Fitting a minibinder to a charged acetyltransferase surface

Charged side chains are comfortable in water, so a binder that covers them has to offer good partners in return. That is the problem at this site on a GNAT family acetyltransferase from Marinicella, where acids and bases mingle with aromatic rings and exposed backbone.

Target: MSFEFKEYDVKSICYPQAWDLREQVLRTPLGLSLTAKDRDSDQNCWHFGLFKNNQIIATVTIEPQDVANDKPQHVKLRQMVVSPDFQNQGLGQKLIKNTEQALHEKSVTSIILAARLPAVKFYQKLGYKPRGSVYHHLRIDHRDMWKNLD

Starting binder, 93 residues: QLQLPPNMSAEEVADAMYNWLREQKRARGGEDEEEERFNNVTPEDVEAFKRDYRRALRRQPRYAGMSDAQLNAVMRETESSGELLYFAWLLRQ

Folding the sequences together gives this model.
């Protein structure tokens, strides 16, 4: 099975589909939605996806930290989603590994993320390490995790 | 200040400091203070955090006799530059 990895932005044709996928998988099950705050934040983020037949089937959003820096080295990984129709094919791992390579080419050296508790094991297998305790945020439990890329 | 059990590793000390600092920030900003980017951290901010971290480590028997240079090496083994920046940002808040 062949999937193509690409960077996209808020002006890309795929962006509305990526937005709907994020909302369907991450927010709707919790009784929440994506908001204007999420749309504003997206404008200052890097976005990556896996595509099949020109349709985005997995997406992740990268929020650079220290935005005054022309080459931010520290990022927050957010809103990682694989389409429910394409589960159990290793696409989450493929997306993250390719994203990390792209971030390394952008001189990024560290990633933080807030993993929902069921995803902690997934990120641990990819070399992310937990920091701190479980906490409750936006109606679900999370744990912060960190990875060095250098 | 933050009270720590004896015999913690540097990793465990870092976890305790992280939890305490995150809780202080949440208490100030509530649950709606999410997704704030950590910006404008100065070298002085990082040094202030390192000073607190060294103090916390020295309260543990395994690190009590170490110099600042030795403790800085311990911190480099346990924390990335990104983590140190984030800690420093949290402390400043």

Nothing here is tested at the bench; all structures and effects on binding come from a model. Each trial makes substitutions in the binder and is compared with the parent, the best design so far.

What happens with Met75Ile and Tyr86Trp? Prediction: they are expected to reduce affinity. Met75, in helix 3, has no steady target contact, while Tyr86, in helix 4, rests against target Ile112 and Trp146. The variant has no reliable placement, so neither substitution can be singled out.

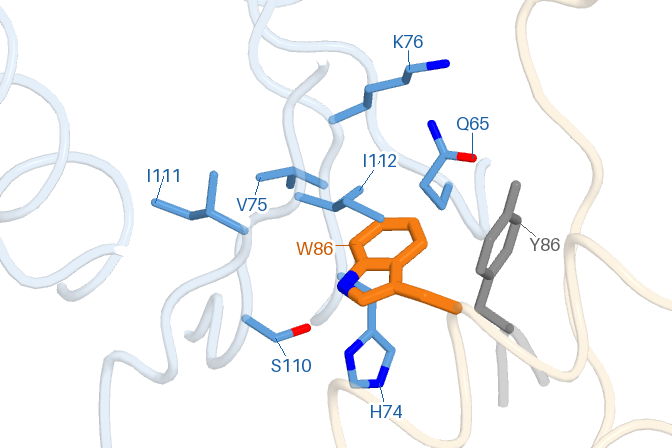
Tyr86Trp near target His74 and Ile112, with the old side chain gray, the new one orange and target residues blue. These views use one predicted model apiece and draw its polar contacts as dashes; the text goes by what most predictions agree on, which may be fewer bonds.

What if Tyr86Trp is paired with Arg37Ser? Prediction: lower affinity is expected. The binder's loop residue Arg37 forms a salt bridge with target Glu63 and hydrogen bonds to the backbone of target Asn44 and Pro64. Serine lacks that charge and reach, which may explain the uncertain docking.

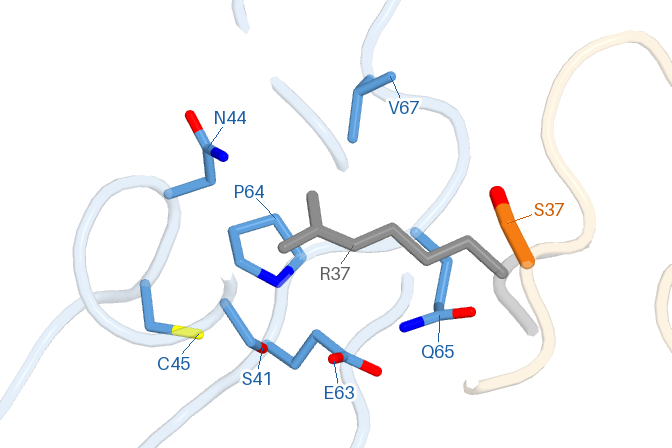
Arg37Ser, laid onto the parent's pose, near target Asn44, Glu63 and Pro64.

How do Asn19Asp and Ser81Asp fare? Prediction: the pair is expected to reduce affinity. Asn19, in helix 1, hydrogen bonds to target Ser133, and Ser81, in helix 4, only grazes the target. With two added acids the model cannot settle on a pose, and the old contacts do not say why.

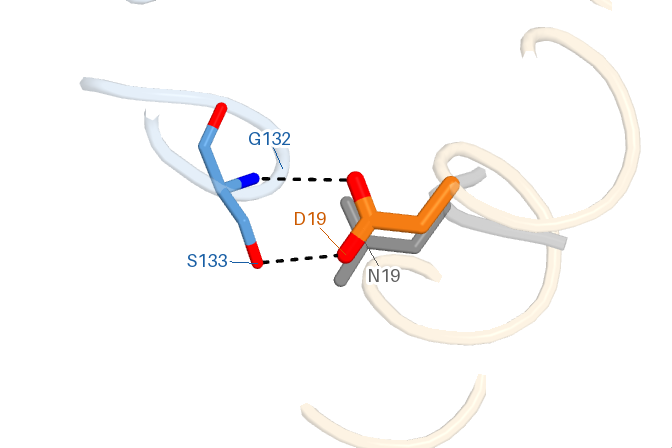
Asn19Asp beside target Gly132 and Ser133.

What about Asp15Phe and Arg26Ala in helix 1? Prediction: a large drop in affinity is expected. Asp15 pairs with target Arg131 and hydrogen bonds to the backbone of target Gly132; Arg26 leans on target Tyr135. Phenylalanine cannot supply those polar bonds and alanine has little reach, plausible reasons why no dependable pose emerges.

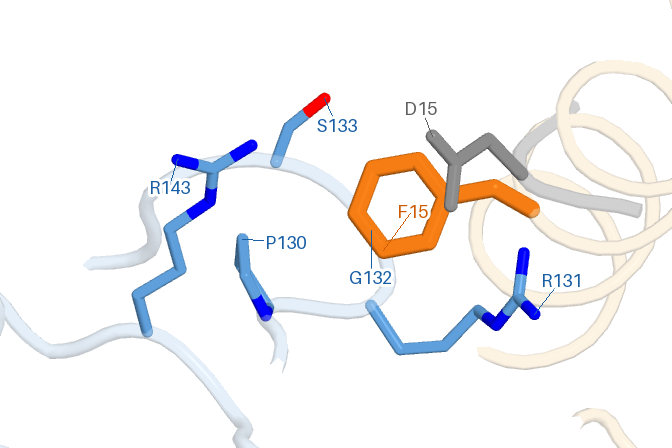
Asp15Phe, laid onto the parent's pose, near target Arg131 and Gly132.

What do Arg37Met and Gly82Thr do? Prediction: they are expected to reduce affinity sharply. Methionine is long but cannot make arginine's salt bridge, and threonine adds bulk where helix 4 skims target His74 and Trp146. Either could leave the docking unresolved.

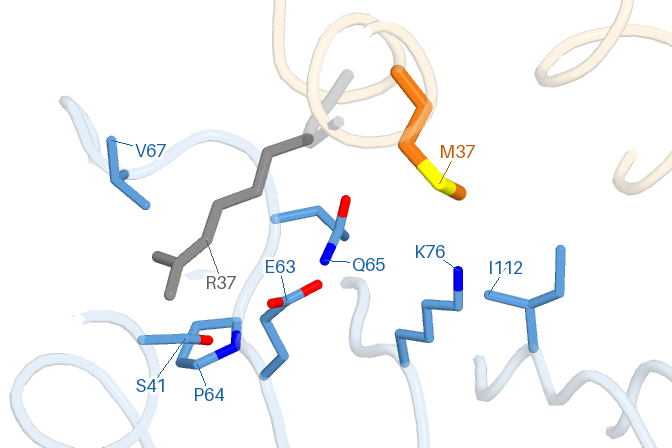
Arg37Met, laid onto the parent's pose, near target Glu63 and Gln65.

How does the binder respond to Ser9Thr, Leu85Tyr and Tyr86Trp? Prediction: together they are expected to enhance affinity, and this becomes the parent. Loop position 9 makes no steady contact before or after. Tyr85 keeps leucine's contact with target His74 and adds hydrogen bonds to the backbone of target Gln65 and Asp66. Trp86 spreads across target Gln65, His74, Val75, Ile111 and Ile112. The pose shifts, letting binder Arg22 and Glu83 hydrogen bond to target Tyr135 and Trp146, respectively, while binder Glu11 loses target Arg131. Since Trp86 also appears in two losing variants, its value may depend on its neighbors.

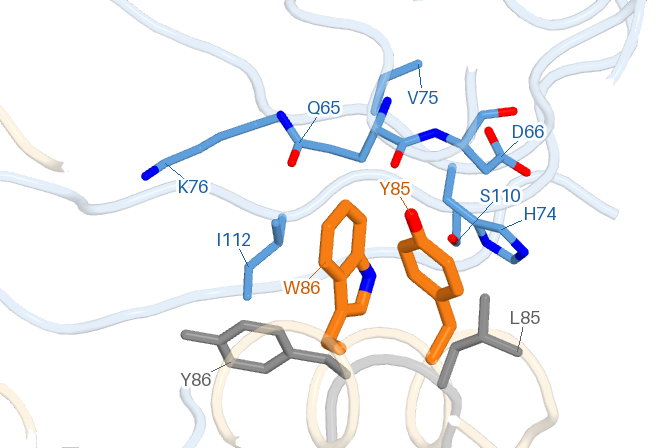
Leu85Tyr and Tyr86Trp near target Gln65, Asp66, His74 and Ile112.

What follows from Asn39Lys and Tyr85Ser? Prediction: much weaker binding is expected. Loop residue Asn39 hardly meets the target, whereas Tyr85 both packs and hydrogen bonds. Serine keeps a hydroxyl but lacks the ring that carries it outward, perhaps why the placement turns uncertain.

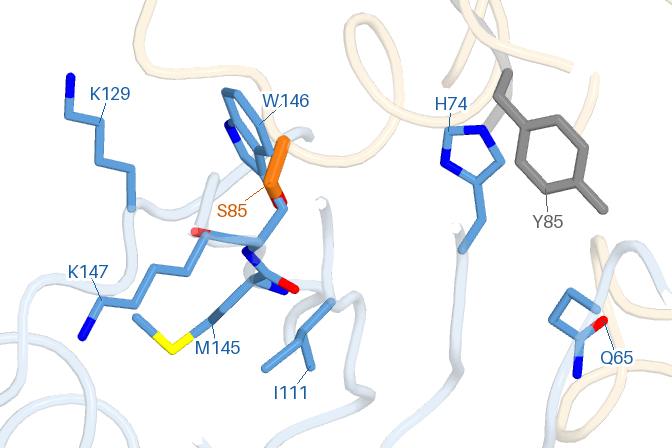
Tyr85Ser, laid onto the parent's pose, near target Gln65 and His74.

And Arg22Thr with Trp86Met? Prediction: these are expected to reduce affinity greatly. Arg22, in helix 1, links target Tyr135 and Asp144, and Trp86 covers a broad patch. Threonine drops the charge, methionine drops the flat ring, and no convincing complex results.

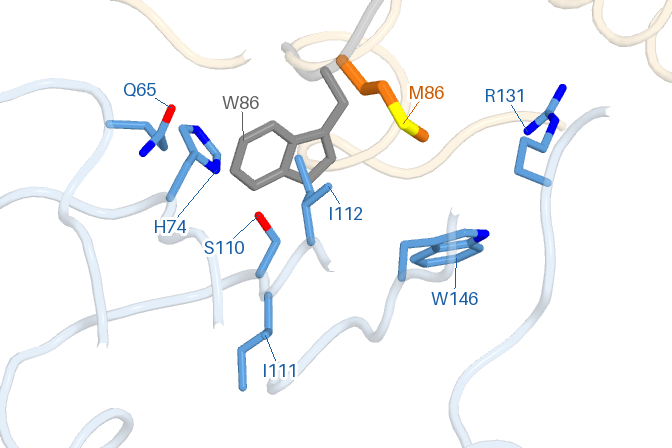
Trp86Met near target His74, Ile111 and Ile112.

What comes of Arg22His, Glu34Asp and Glu83Lys? Prediction: a steep loss of affinity is expected. Arg22 and the loop's Glu34, which lies against target Lys37, both get shorter. Lys83 puts a positive charge where glutamate paired with target Arg131, so repulsion is plausible, though the pose is too uncertain to show it.

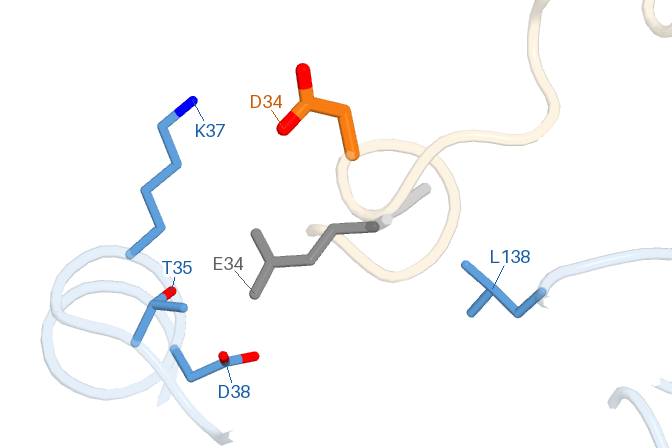
Glu34Asp near target Lys37 and Asp38.

How about Arg22Ser and Glu31Lys? Prediction: affinity is expected to stay about the same, and the parent is kept. Ser22 gives up the bonds to target Tyr135 and Asp144, but binder Arg26 now leans on that tyrosine. Loop position 31 makes no steady contact either way. Arg22 thus looks dispensable, suggesting that its companion substitutions mattered in the previous two trials.

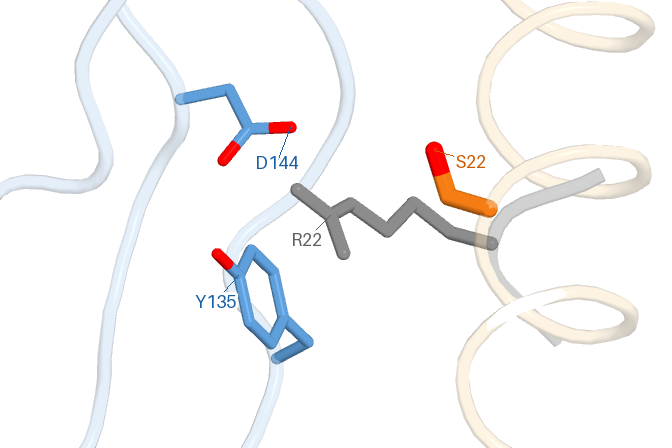
Arg22Ser near target Tyr135 and Asp144.

What do Tyr18His and Asn19Asp bring to helix 1? Prediction: they are expected to enhance affinity, and both carry forward. Like tyrosine, His18 lies against target Arg131 and Gly132 and hydrogen bonds to target Asp144. Asp19 keeps the hydrogen bonds to target Ser133 and packs against it too. Elsewhere, binder Asp15 regains the backbone of target Gly132 and binder Arg37 pairs with target Asp38. The smaller ring may let the helix seat better. Asp19's earlier loss evidently depended on context.

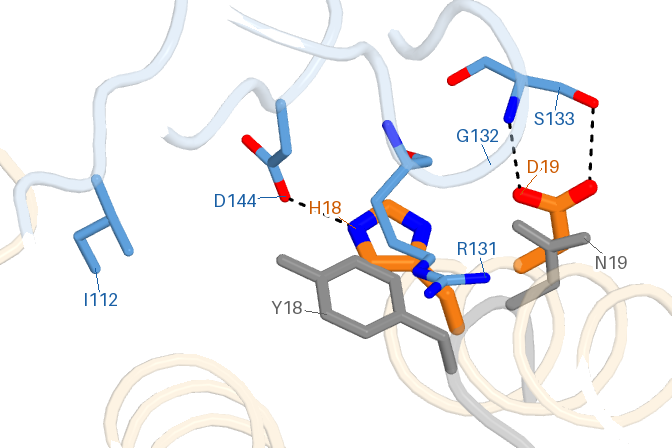
Tyr18His and Asn19Asp near target Arg131, Gly132, Ser133 and Asp144.

What happens with Asp15Ala, Glu33Gln and Glu36Pro? Prediction: the trio is expected to reduce affinity severely. These three acids form salt bridges with target Arg131, Arg139 and Lys76, respectively. All three bridges vanish, as does the loop's backbone hydrogen bond from position 36 to target Lys76, and the pose shifts. New contacts by binder Glu31 and Glu35 apparently cannot compensate.

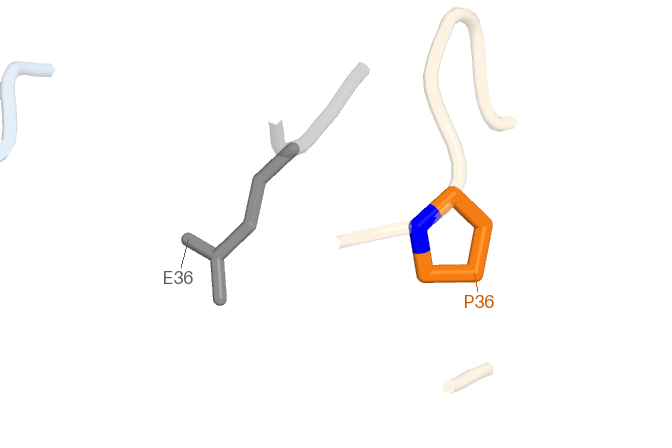
Glu36Pro, with the parent laid onto the new pose and no target residue close enough to draw.

What about His18Tyr with Ala56Leu? Prediction: reduced affinity is expected. Tyr18 keeps the hydrogen bond to target Asp144 but loses histidine's contact with target Gly132, while position 56, in helix 2, has no steady contact. The pose moves, and binder Glu35 and Arg37 lose salt bridges. This fits a preference for histidine without isolating it.

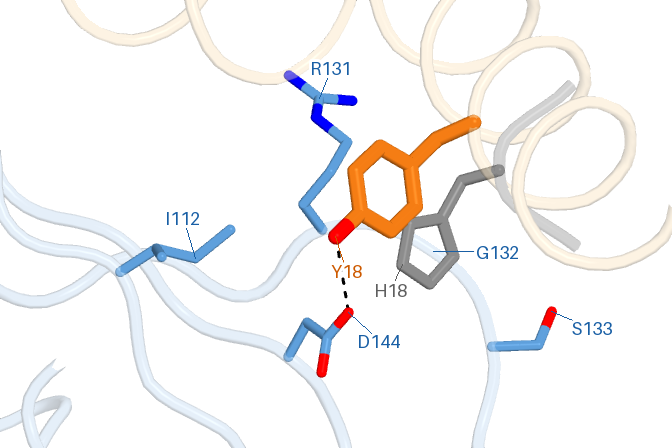
His18Tyr near target Arg131, Gly132 and Asp144.

How do Glu35Gln, Glu83Asp and Trp86Tyr fare? Prediction: they are expected to reduce affinity substantially, with no trustworthy pose. Glutamine removes the loop charge paired with target Arg27 and Arg78. Aspartate may be too short to span target Arg131 and Trp146, and tyrosine offers target Ile112 a smaller ring.

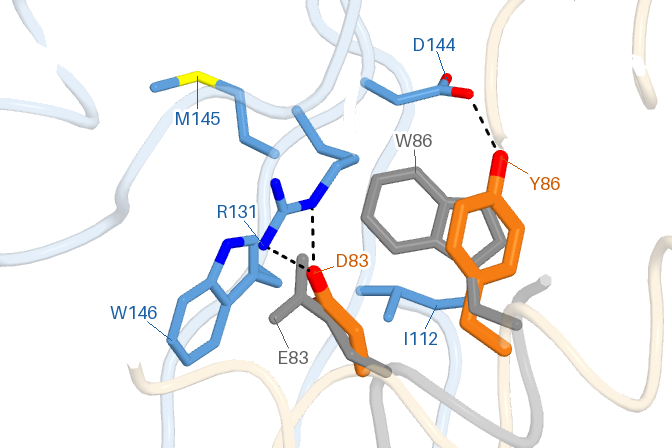
Trp86Tyr and Glu83Asp near target Arg131, Ile112 and Trp146.

What do Ser80Trp and Ser81Glu do? Prediction: enhanced affinity is expected, making this the parent. Loop position 80 still touches target Trp146, now with a broad ring that probably packs better. Glu81 loses serine's glancing contact with target His74. Target Arg131 trades its salt bridge with binder Glu79 for one with binder Glu11. Neither substitution is tested alone.

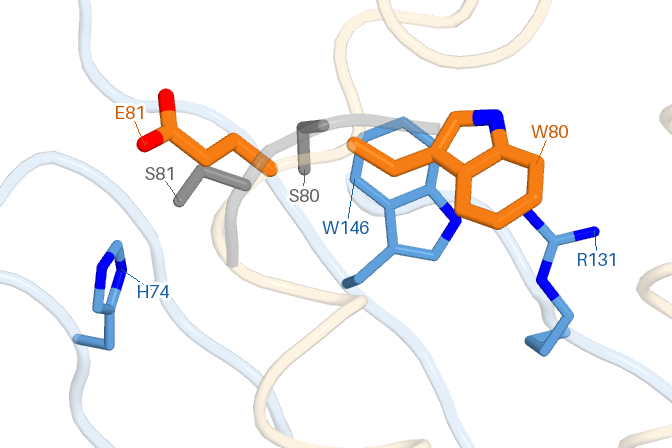
Ser80Trp and Ser81Glu near target His74, Arg131 and Trp146.

What if His18Tyr comes with Trp86Phe? Prediction: far lower affinity is expected. Tyr18 again misses target Gly132. In this parent, Trp86 touches target Lys76 and Ile112 and hydrogen bonds to target Asp144. Phenylalanine, smaller and without a ring NH to donate, retains only the isoleucine contact, which likely adds to the loss.

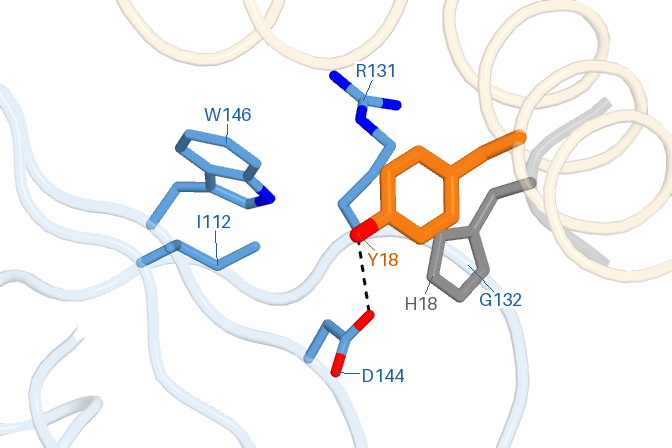
His18Tyr near target Arg131, Gly132 and Asp144.

And Tyr85Leu with Trp86Lys? Prediction: this pair is expected to reduce affinity heavily. Both rings go, one from target His74 and one from target Ile112. Flexible, charged lysine is probably a poor cover for isoleucine, though the model finds no firm pose.

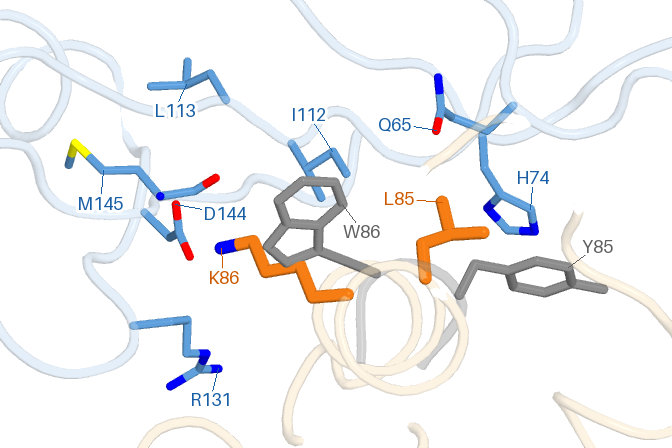
Tyr85Leu and Trp86Lys near target His74, Ile112 and Asp144.

What results from Glu33Gln, Glu34Asp and Glu36Arg? Prediction: a major loss of affinity is expected. In the parent, Glu33 only brushes the target, Glu34 pairs with target Lys37, and Glu36 contacts target Lys76 and His137. The pose shifts and none of the replacements holds a steady contact. A less acidic loop seems ill suited to this lysine-bearing patch.

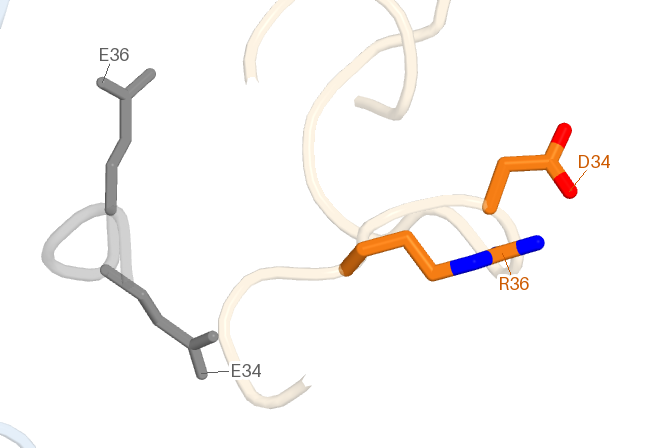
Glu34Asp and Glu36Arg, with the parent laid onto the new pose and no target residue close enough to draw.

The best design carries Ser9Thr, Tyr18His, Asn19Asp, Ser80Trp, Ser81Glu, Leu85Tyr and Tyr86Trp. It is expected to bind far better than the start, with a confidently modelled interface.

Final binder: QLQLPPNMTAEEVADAMHDWLREQKRARGGEDEEEERFNNVTPEDVEAFKRDYRRALRRQPRYAGMSDAQLNAVMRETEWEGELYWFAWLLRQ

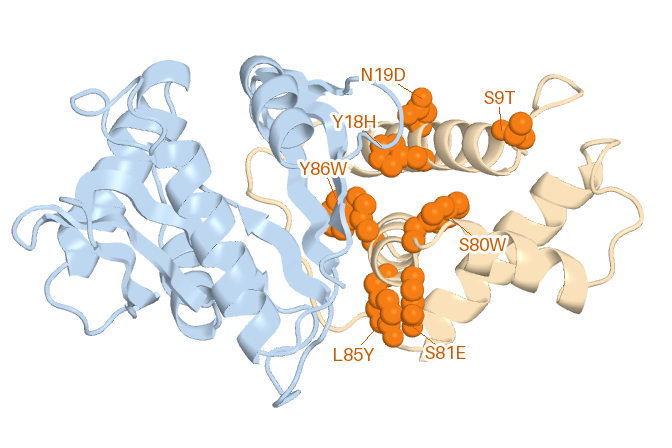
The final complex, with the target pale blue, the binder pale orange and side chains changed from the start as orange spheres.

The predictions favor a binder that surrounds target Arg131 with acids, at binder positions 11, 15 and 83, with compact, polar His18 and Asp19 along target Gly132 and Ser133. In the loop they favor glutamates at 34 to 36, facing target Lys37, Arg27 and Lys76, followed by Arg37 for target Asp38 and Phe38 for packing. They also favor large rings: binder Trp80 on target Trp146, Tyr85 on target His74, and Trp86 on target Ile112, donating a hydrogen bond to target Asp144. Binder Arg22 appears negotiable. Although substitutions always come in groups here, the pattern argues against neutralizing, shortening or reversing the interface acids, replacing Arg37, or shrinking the rings at 85 and 86.